Trials of a nanobody against ribosome-binding factor A

The target was ribosome-binding factor A from Rickettsiales, with this sequence: MTYQYKKPPTNRQLKVSELIKQEMAMIFAKGEIFLPELEKIPVTVTDVKISADLKISTIFINPLDDKIDKDLIKALNILAPEYRKKISNRINLKFSPQIRFQIDKFIDEKINIEKLFDKVNAN

The starting nanobody, numbered sequentially along its chain, was: QVQLQESGGGLVQAGGSLRLSCAASAAFSDISVMGWYRQAPGKERAAAAAALRSGITLAADSVKGRFTISRDNAKNTVYLQMNSLKPEDTAVYYCAAILSDEDNYLYWGQGTQVTVSS

Structure prediction before any mutation:
Amino acid sequence: MTYQYKKPPTNRQLKVSELIKQEMAMIFAKGEIFLPELEKIPVTVTDVKISADLKISTIFINPLDDKIDKDLIKALNILAPEYRKKISNRINLKFSPQIRFQIDKFIDEKINIEKLFDKVNAN
Amino acid sequence: QVQLQESGGGLVQAGGSLRLSCAASAAFSDISVMGWYRQAPGKERAAAAAALRSGITLAADSVKGRFTISRDNAKNTVYLQMNSLKPEDTAVYYCAAILSDEDNYLYWGQGTQVTVSS
Repeated sequence: MTYQYKKPPTNRQLKVSELIKQEMAMIFAKGEIFLPELEKIPVTVTDVKISADLKISTIFINPLDDKIDKDLIKALNILAPEYRKKISNRINLKFSPQIRFQIDKFIDEKINIEKLFDKVNAN
Repeated sequence: QVQLQESGGGLVQAGGSLRLSCAASAAFSDISVMGWYRQAPGKERAAAAAALRSGITLAADSVKGRFTISRDNAKNTVYLQMNSLKPEDTAVYYCAAILSDEDNYLYWGQGTQVTVSS
């Protein structure tokens, strides 16, 4: 197995990804994250990609705010099943993909200039 | 390697409060995230709240506004203040931690029973 070809997303993948993106943006706008100084961190969803089998949805987070770091992503992934439940209830899906959070790799490319990083880790 | 020890569970009347504590024995290790999971009878273990070293906290909708997580970095200890307890909060509560130098490996405590009676 020497090659792995990327296929373009289907219309169904794109529709589900857009619905999840809208719902996650709304969930974050409700202030699920708090600072000790009573400031909320603006968690911005830049993209959502869903697997071809619709089982895994990767939610990409904008890392430009300096409070968005790997520790926050770890904590979001701890709570991913709770976000999954909320999304599933809101958009009335017959099935619910697993939710994973990652740093948006477009931004990461500017940071990781010394690394040969796989741009497709979300698939 | 980290070992986690929960305390503070018990029996409480509905509407009451409990405060859980979890101390980590992680000499020379930085703990990136500490949190609380719970497992109610017949249900899967689910995350309730998490606290980052920076002081950022997250909470599940089911406990938001009633449970407050806090963290004392000097003691490597996380707390869960549980107010307005309901019978559906009855569960084994587990402390969990992720070390700074590890991605998504969760260390678990042994759990502490919380029982909320009507």

All structures and binding effects described here are computed predictions rather than experimental measurements.

The first trial was S32N, in the binder's CDR1, where the serine donated a hydrogen bond to target D71. The swap was predicted to diminish binding sharply, and no reliable pose emerged. Asparagine can also donate hydrogen bonds, but its longer side chain may not have suited the spacing.

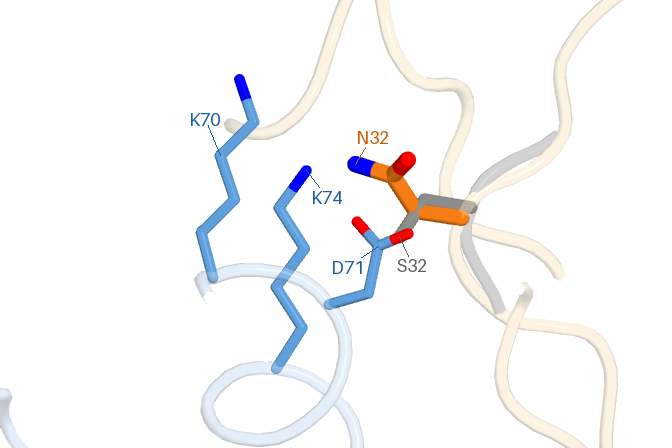
S32N overlaid on the earlier pose near target K70, D71 and K74, with the old side chain gray, the new one orange and target residues blue. These views use one predicted model apiece and draw its polar contacts as dashes; the text goes by what most predictions agree on, which may be fewer bonds.

Next came A59K in CDR2, replacing an alanine that only grazed target E32 and L79. This was predicted to boost binding, and the variant became the current lead. The lysine merely brushed L79, while binder I56 gained a contact with target I68. A small shift of the loop may have helped, since the lysine's own contacts explained little.

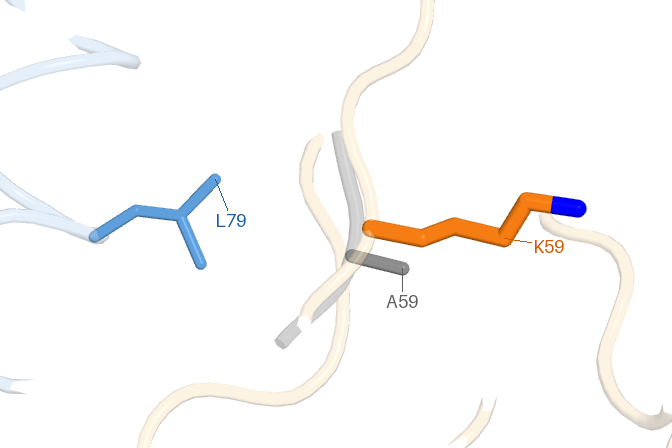
A59K beside target L79.

I98H changed a CDR3 isoleucine that rested against target K74 and I78. Predicted binding fell steeply. Histidine touched the same two residues, so the difference probably lay in the quality of the fit: a flat, polar ring is a poor substitute for a branched hydrocarbon against a greasy helix surface.

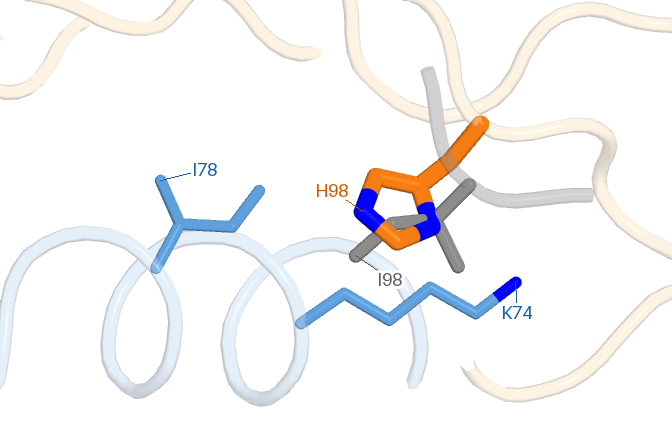
I98H with target K74 and I78.

L52N/I56L altered two CDR2 residues. L52 lay against target D71 and L72, and I56 against target F34, L35, I41 and I68. Together the swaps were predicted to diminish binding greatly, and the complex could not be placed with confidence. Putting a polar amide beside L72 may have been costly, but the two effects could not be separated.

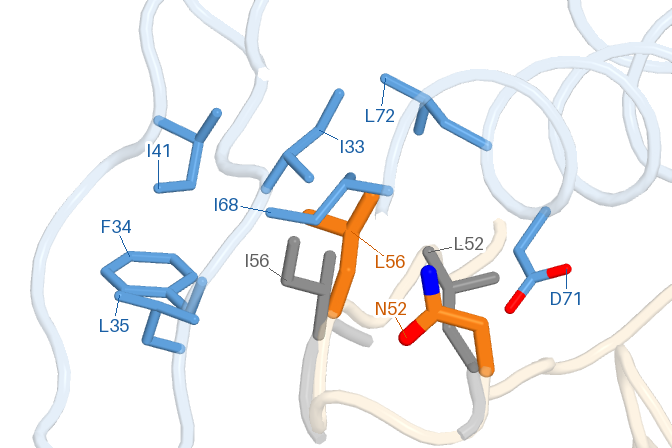
L52N/I56L overlaid on the earlier pose, among target F34, L35, I41, I68, D71 and L72.

In R53F, the CDR2 residue replaced was an arginine that leaned on target D71 and formed a salt bridge with it. A large loss of binding was predicted, with no dependable pose. Phenylalanine offers a carboxylate neither a positive charge nor a hydrogen bond, which likely accounted for the loss.

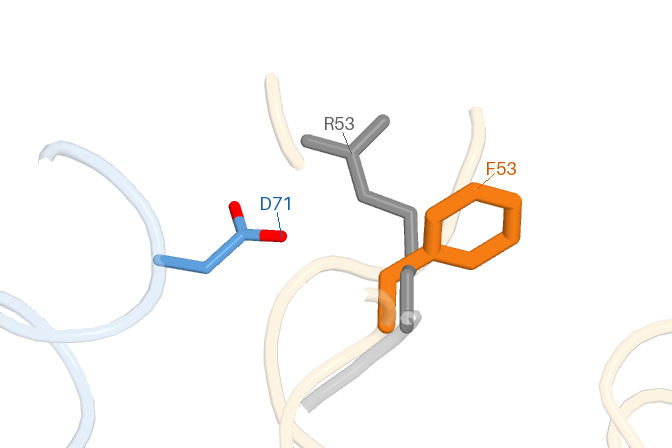
R53F overlaid on the earlier pose, next to target D71.

The CDR2 pair G55S/K59W followed. G55 lightly touched target F34, L35 and P36, and K59 skimmed target L79. This variant was predicted to bind much more weakly. The serine kept only a faint contact with P36, and the tryptophan settled against F34. That new aromatic contact evidently was not enough, and either added side chain could have strained the loop.

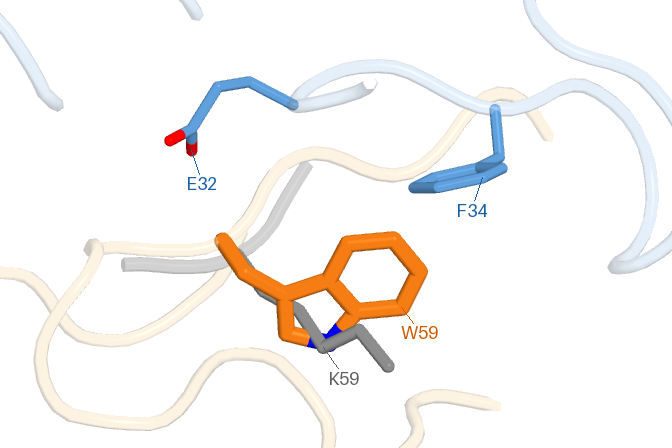
K59W with target E32 and F34.

L52Y/R53K replaced both the leucine on target D71 and L72 and the arginine paired with D71. The swaps were predicted to diminish binding severely, leaving the pose uncertain. Lysine preserves the charge but lacks arginine's broad hydrogen-bonding group, and tyrosine needs more room than leucine, so either could have been responsible.

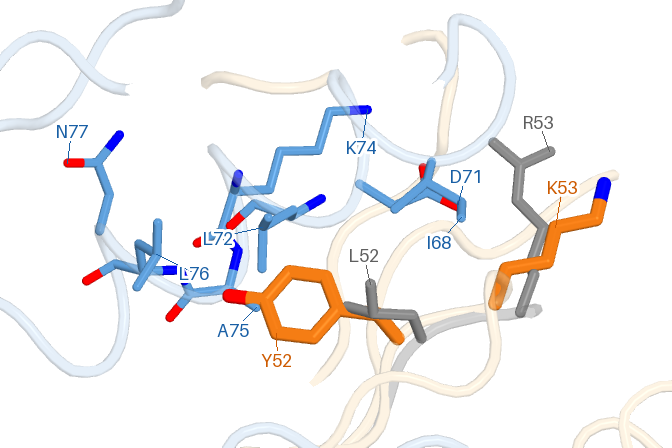
L52Y/R53K overlaid on the earlier pose, with nearby target residues including D71, L72 and A75.

G55E/I98V combined a swap at the glycine bordering target F34, L35 and P36 with one at the isoleucine on target K74 and I78. Binding was predicted to diminish. The glutamate packed against P36, while the valine retained K74 but no longer reached I78. Losing that hydrophobic contact was a plausible cause, although the glutamate may also have contributed.

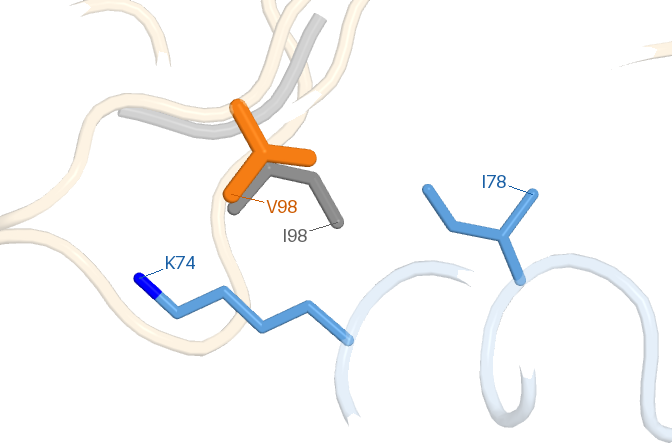
I98V with target K74 and I78.

I56R put arginine in place of the CDR2 isoleucine nestled among target F34, L35, I41 and I68. The prediction was a marked drop in binding. The arginine gave up those contacts and hydrogen-bonded to the backbone of target K67, suggesting that a long, charged side chain was poorly accommodated in this hydrophobic patch.

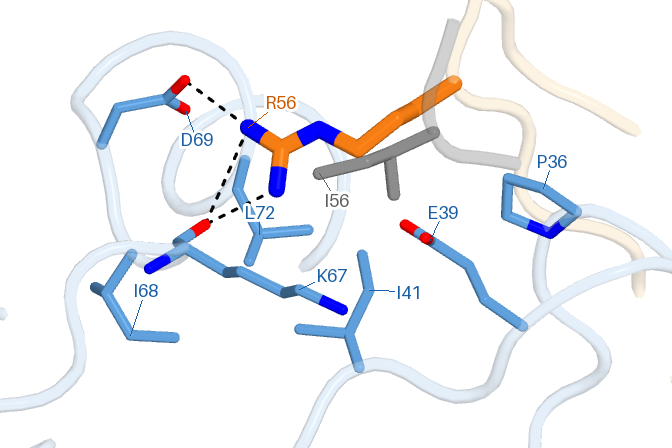
I56R among target residues including P36, I41, K67 and I68.

I56G removed that same isoleucine side chain, which touched four hydrophobic target residues. The swap was predicted to boost binding, and this design took over as the current lead. The glycine only skirted target F34, L35, P36 and E37, but binder K59 gained a backbone-to-backbone hydrogen bond with target E32. Less bulk and more flexibility probably let CDR2 align with the target's loop, outweighing the lost packing.

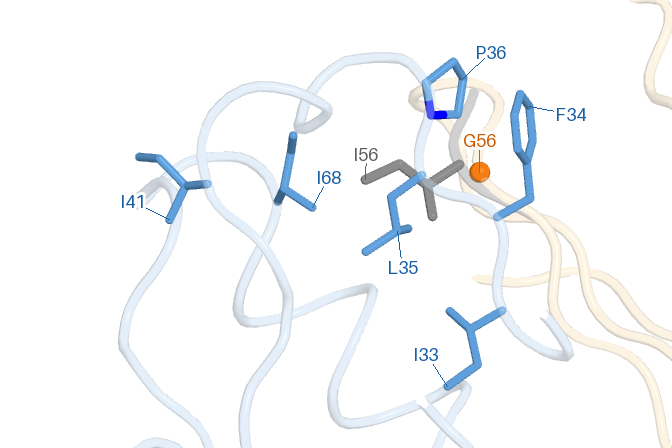
I56G with target I33, F34, L35, P36, I41 and I68.

S54Q/I98H paired a swap at a CDR2 serine resting on target I68 with the histidine substitution at I98, which touched target K74 and I78. Predicted binding dropped heavily, and no convincing pose was found. Because I98H alone had already been damaging, the trial said little about glutamine at position 54.

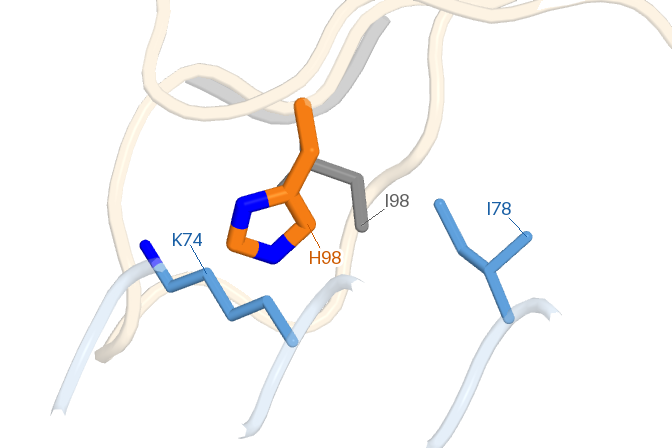
I98H overlaid on the earlier pose, beside target K74 and I78.

In K59T/N104D, the lysine's backbone was bonded to target E32, whereas N104 in CDR3 had no lasting target contact. The pair was predicted to boost binding and was carried forward in the current lead. Threonine kept the backbone bond, the aspartate made no stable contact either, and binder A60 lost its packing against target E82. Threonine favors extended backbones and might have steadied the pairing, but the contacts did not explain the gain or show which swap produced it.

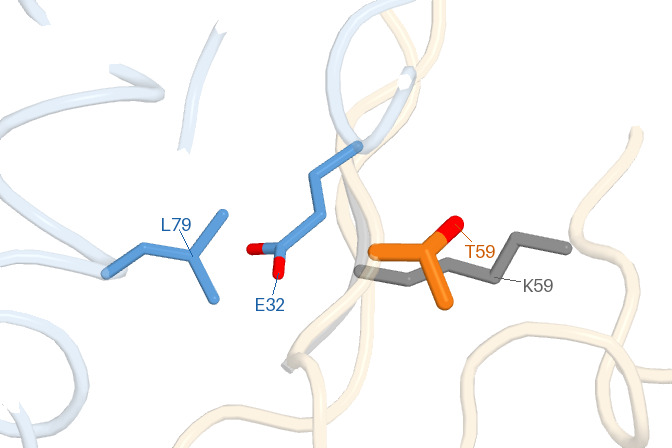
K59T with target E32 and L79.

D103E lengthened a CDR3 aspartate that just reached target K74. Binding was predicted to stay essentially unchanged, and the swap was not kept. Glutamate made the same marginal contact with the same charge, as might be expected to matter little at the rim of an interface.

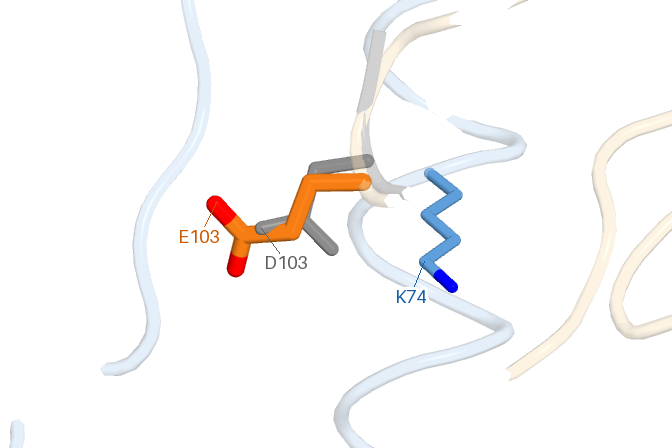
D103E near target K74.

G55Y/T59M changed the glycine that now grazed only target P36, along with the threonine whose backbone paired with target E32. These swaps were predicted to diminish binding greatly and gave no trustworthy pose. Tyrosine might have crowded the target's loop, or methionine might have unsettled the pairing.

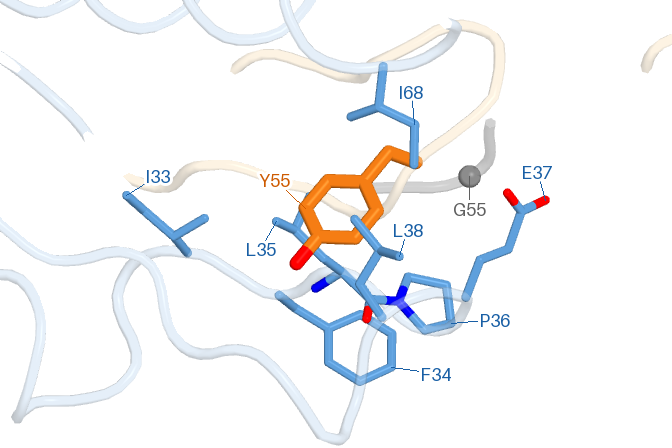
G55Y overlaid on the earlier pose, with target residues including F34, L35, P36 and E37.

S32T returned to the CDR1 serine that hydrogen-bonded to target D71. Although the swap preserved the hydroxyl, a steep fall in binding was predicted, and the pose was unresolved. Taken with S32N, this suggested a site with little room for anything larger than serine.

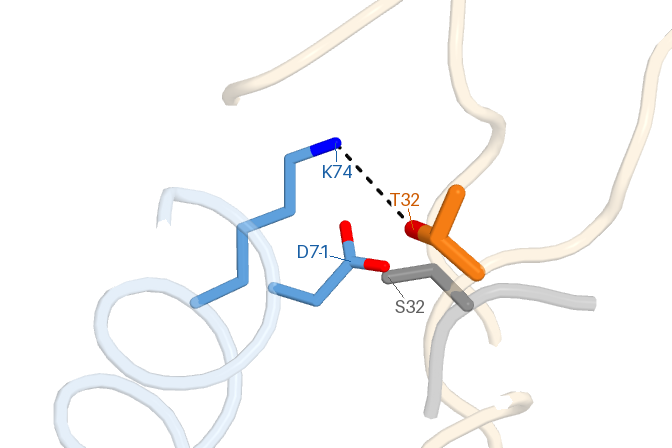
S32T with target D71 and K74.

L52V/G55M shortened the leucine lying on target D71 and L72 and added a side chain to the glycine beside target P36. Much weaker binding was predicted, without a settled pose. Valine may have fallen short of L72, or methionine may have disturbed the CDR2 turn.

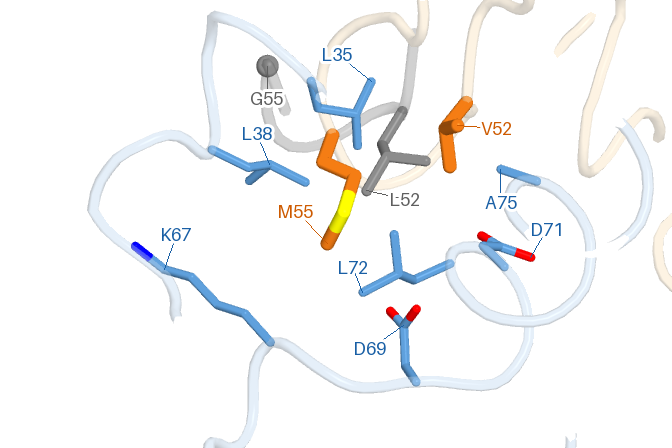
L52V/G55M with target residues including L35, L38, D71 and L72.

G56L placed leucine where the glycine lightly met target F34, L35 and P36. It was predicted to diminish binding strongly. The leucine packed against target I33 and F34, but binder T59 lost its backbone bond to target E32. This mirrored I56G and supported the idea that bulk at position 56 competed with backbone pairing.

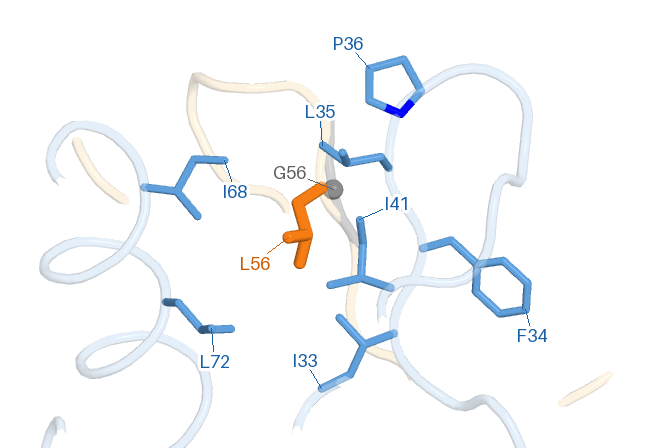
G56L among target residues including I33, F34, L35 and P36.

L99V altered a CDR3 leucine that hydrogen-bonded to target K74 through its backbone. The modelled result was a major loss of binding and no reliable pose. Valine has the same backbone atoms, so the contact alone did not explain this; branching closer to the main chain may have reshaped the loop.

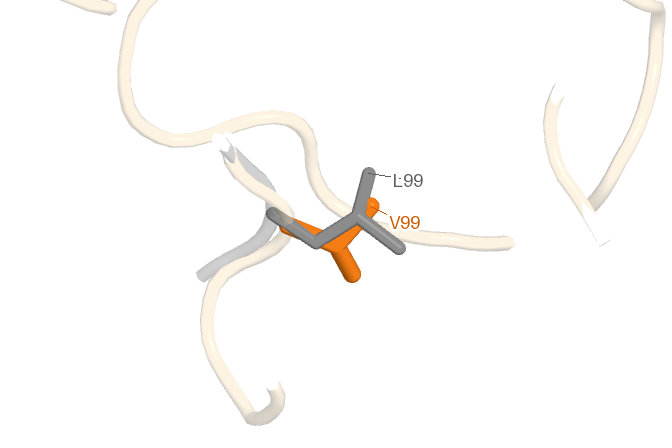
L99V, with no target residue near enough to be drawn.

The best design overall carried I56G/A59T/N104D and was predicted to bind far better than the starting nanobody, with a confidently modelled interface. Its sequence was: QVQLQESGGGLVQAGGSLRLSCAASAAFSDISVMGWYRQAPGKERAAAAAALRSGGTLTADSVKGRFTISRDNAKNTVYLQMNSLKPEDTAVYYCAAILSDEDDYLYWGQGTQVTVSS

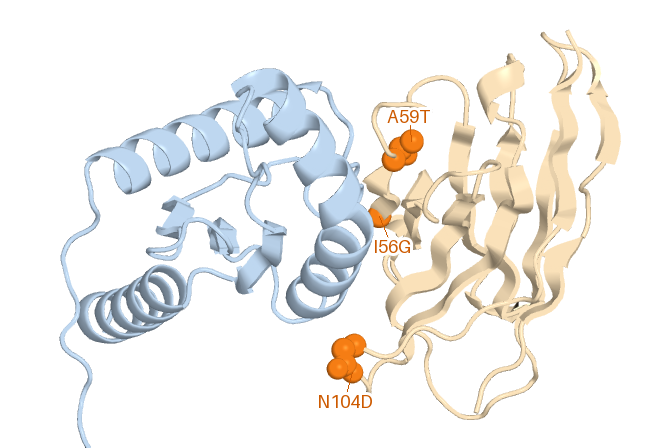
The whole final complex, with the target pale blue, the binder pale orange and side chains that differ from the start as orange spheres.

The predictions favor a binder that covers the target's helical face with hydrophobic side chains while holding its charged residues with polar groups. Binder L52 and L58 packed around target L72, with L58 also reaching I33, A75, L76 and L79. Binder Y37, A47, I98 and L106 covered target I78. Target D71 was best served by a small hydroxyl at binder position 32 and arginine at 53, and target K74 by the backbone of binder L99, S100 and E102. At the edge, binder D61 formed a salt bridge with target K86. Several of these positions, including 58, were never varied, so their importance was inferred from contacts alone.

Along the target's loop, the predictions favor backbone pairing over extra bulk. Binder T57 paired with target F34 and T59 with target E32, the latter apparently helped by glycine at 56. They argue against enlarging binder positions 32 or 56, removing the charge at 53, putting histidine at 98 or putting valine at 99. Every variant that replaced L52 or G55 also had weaker predicted binding, though always alongside a second swap, so keeping leucine and glycine there is the cautious choice.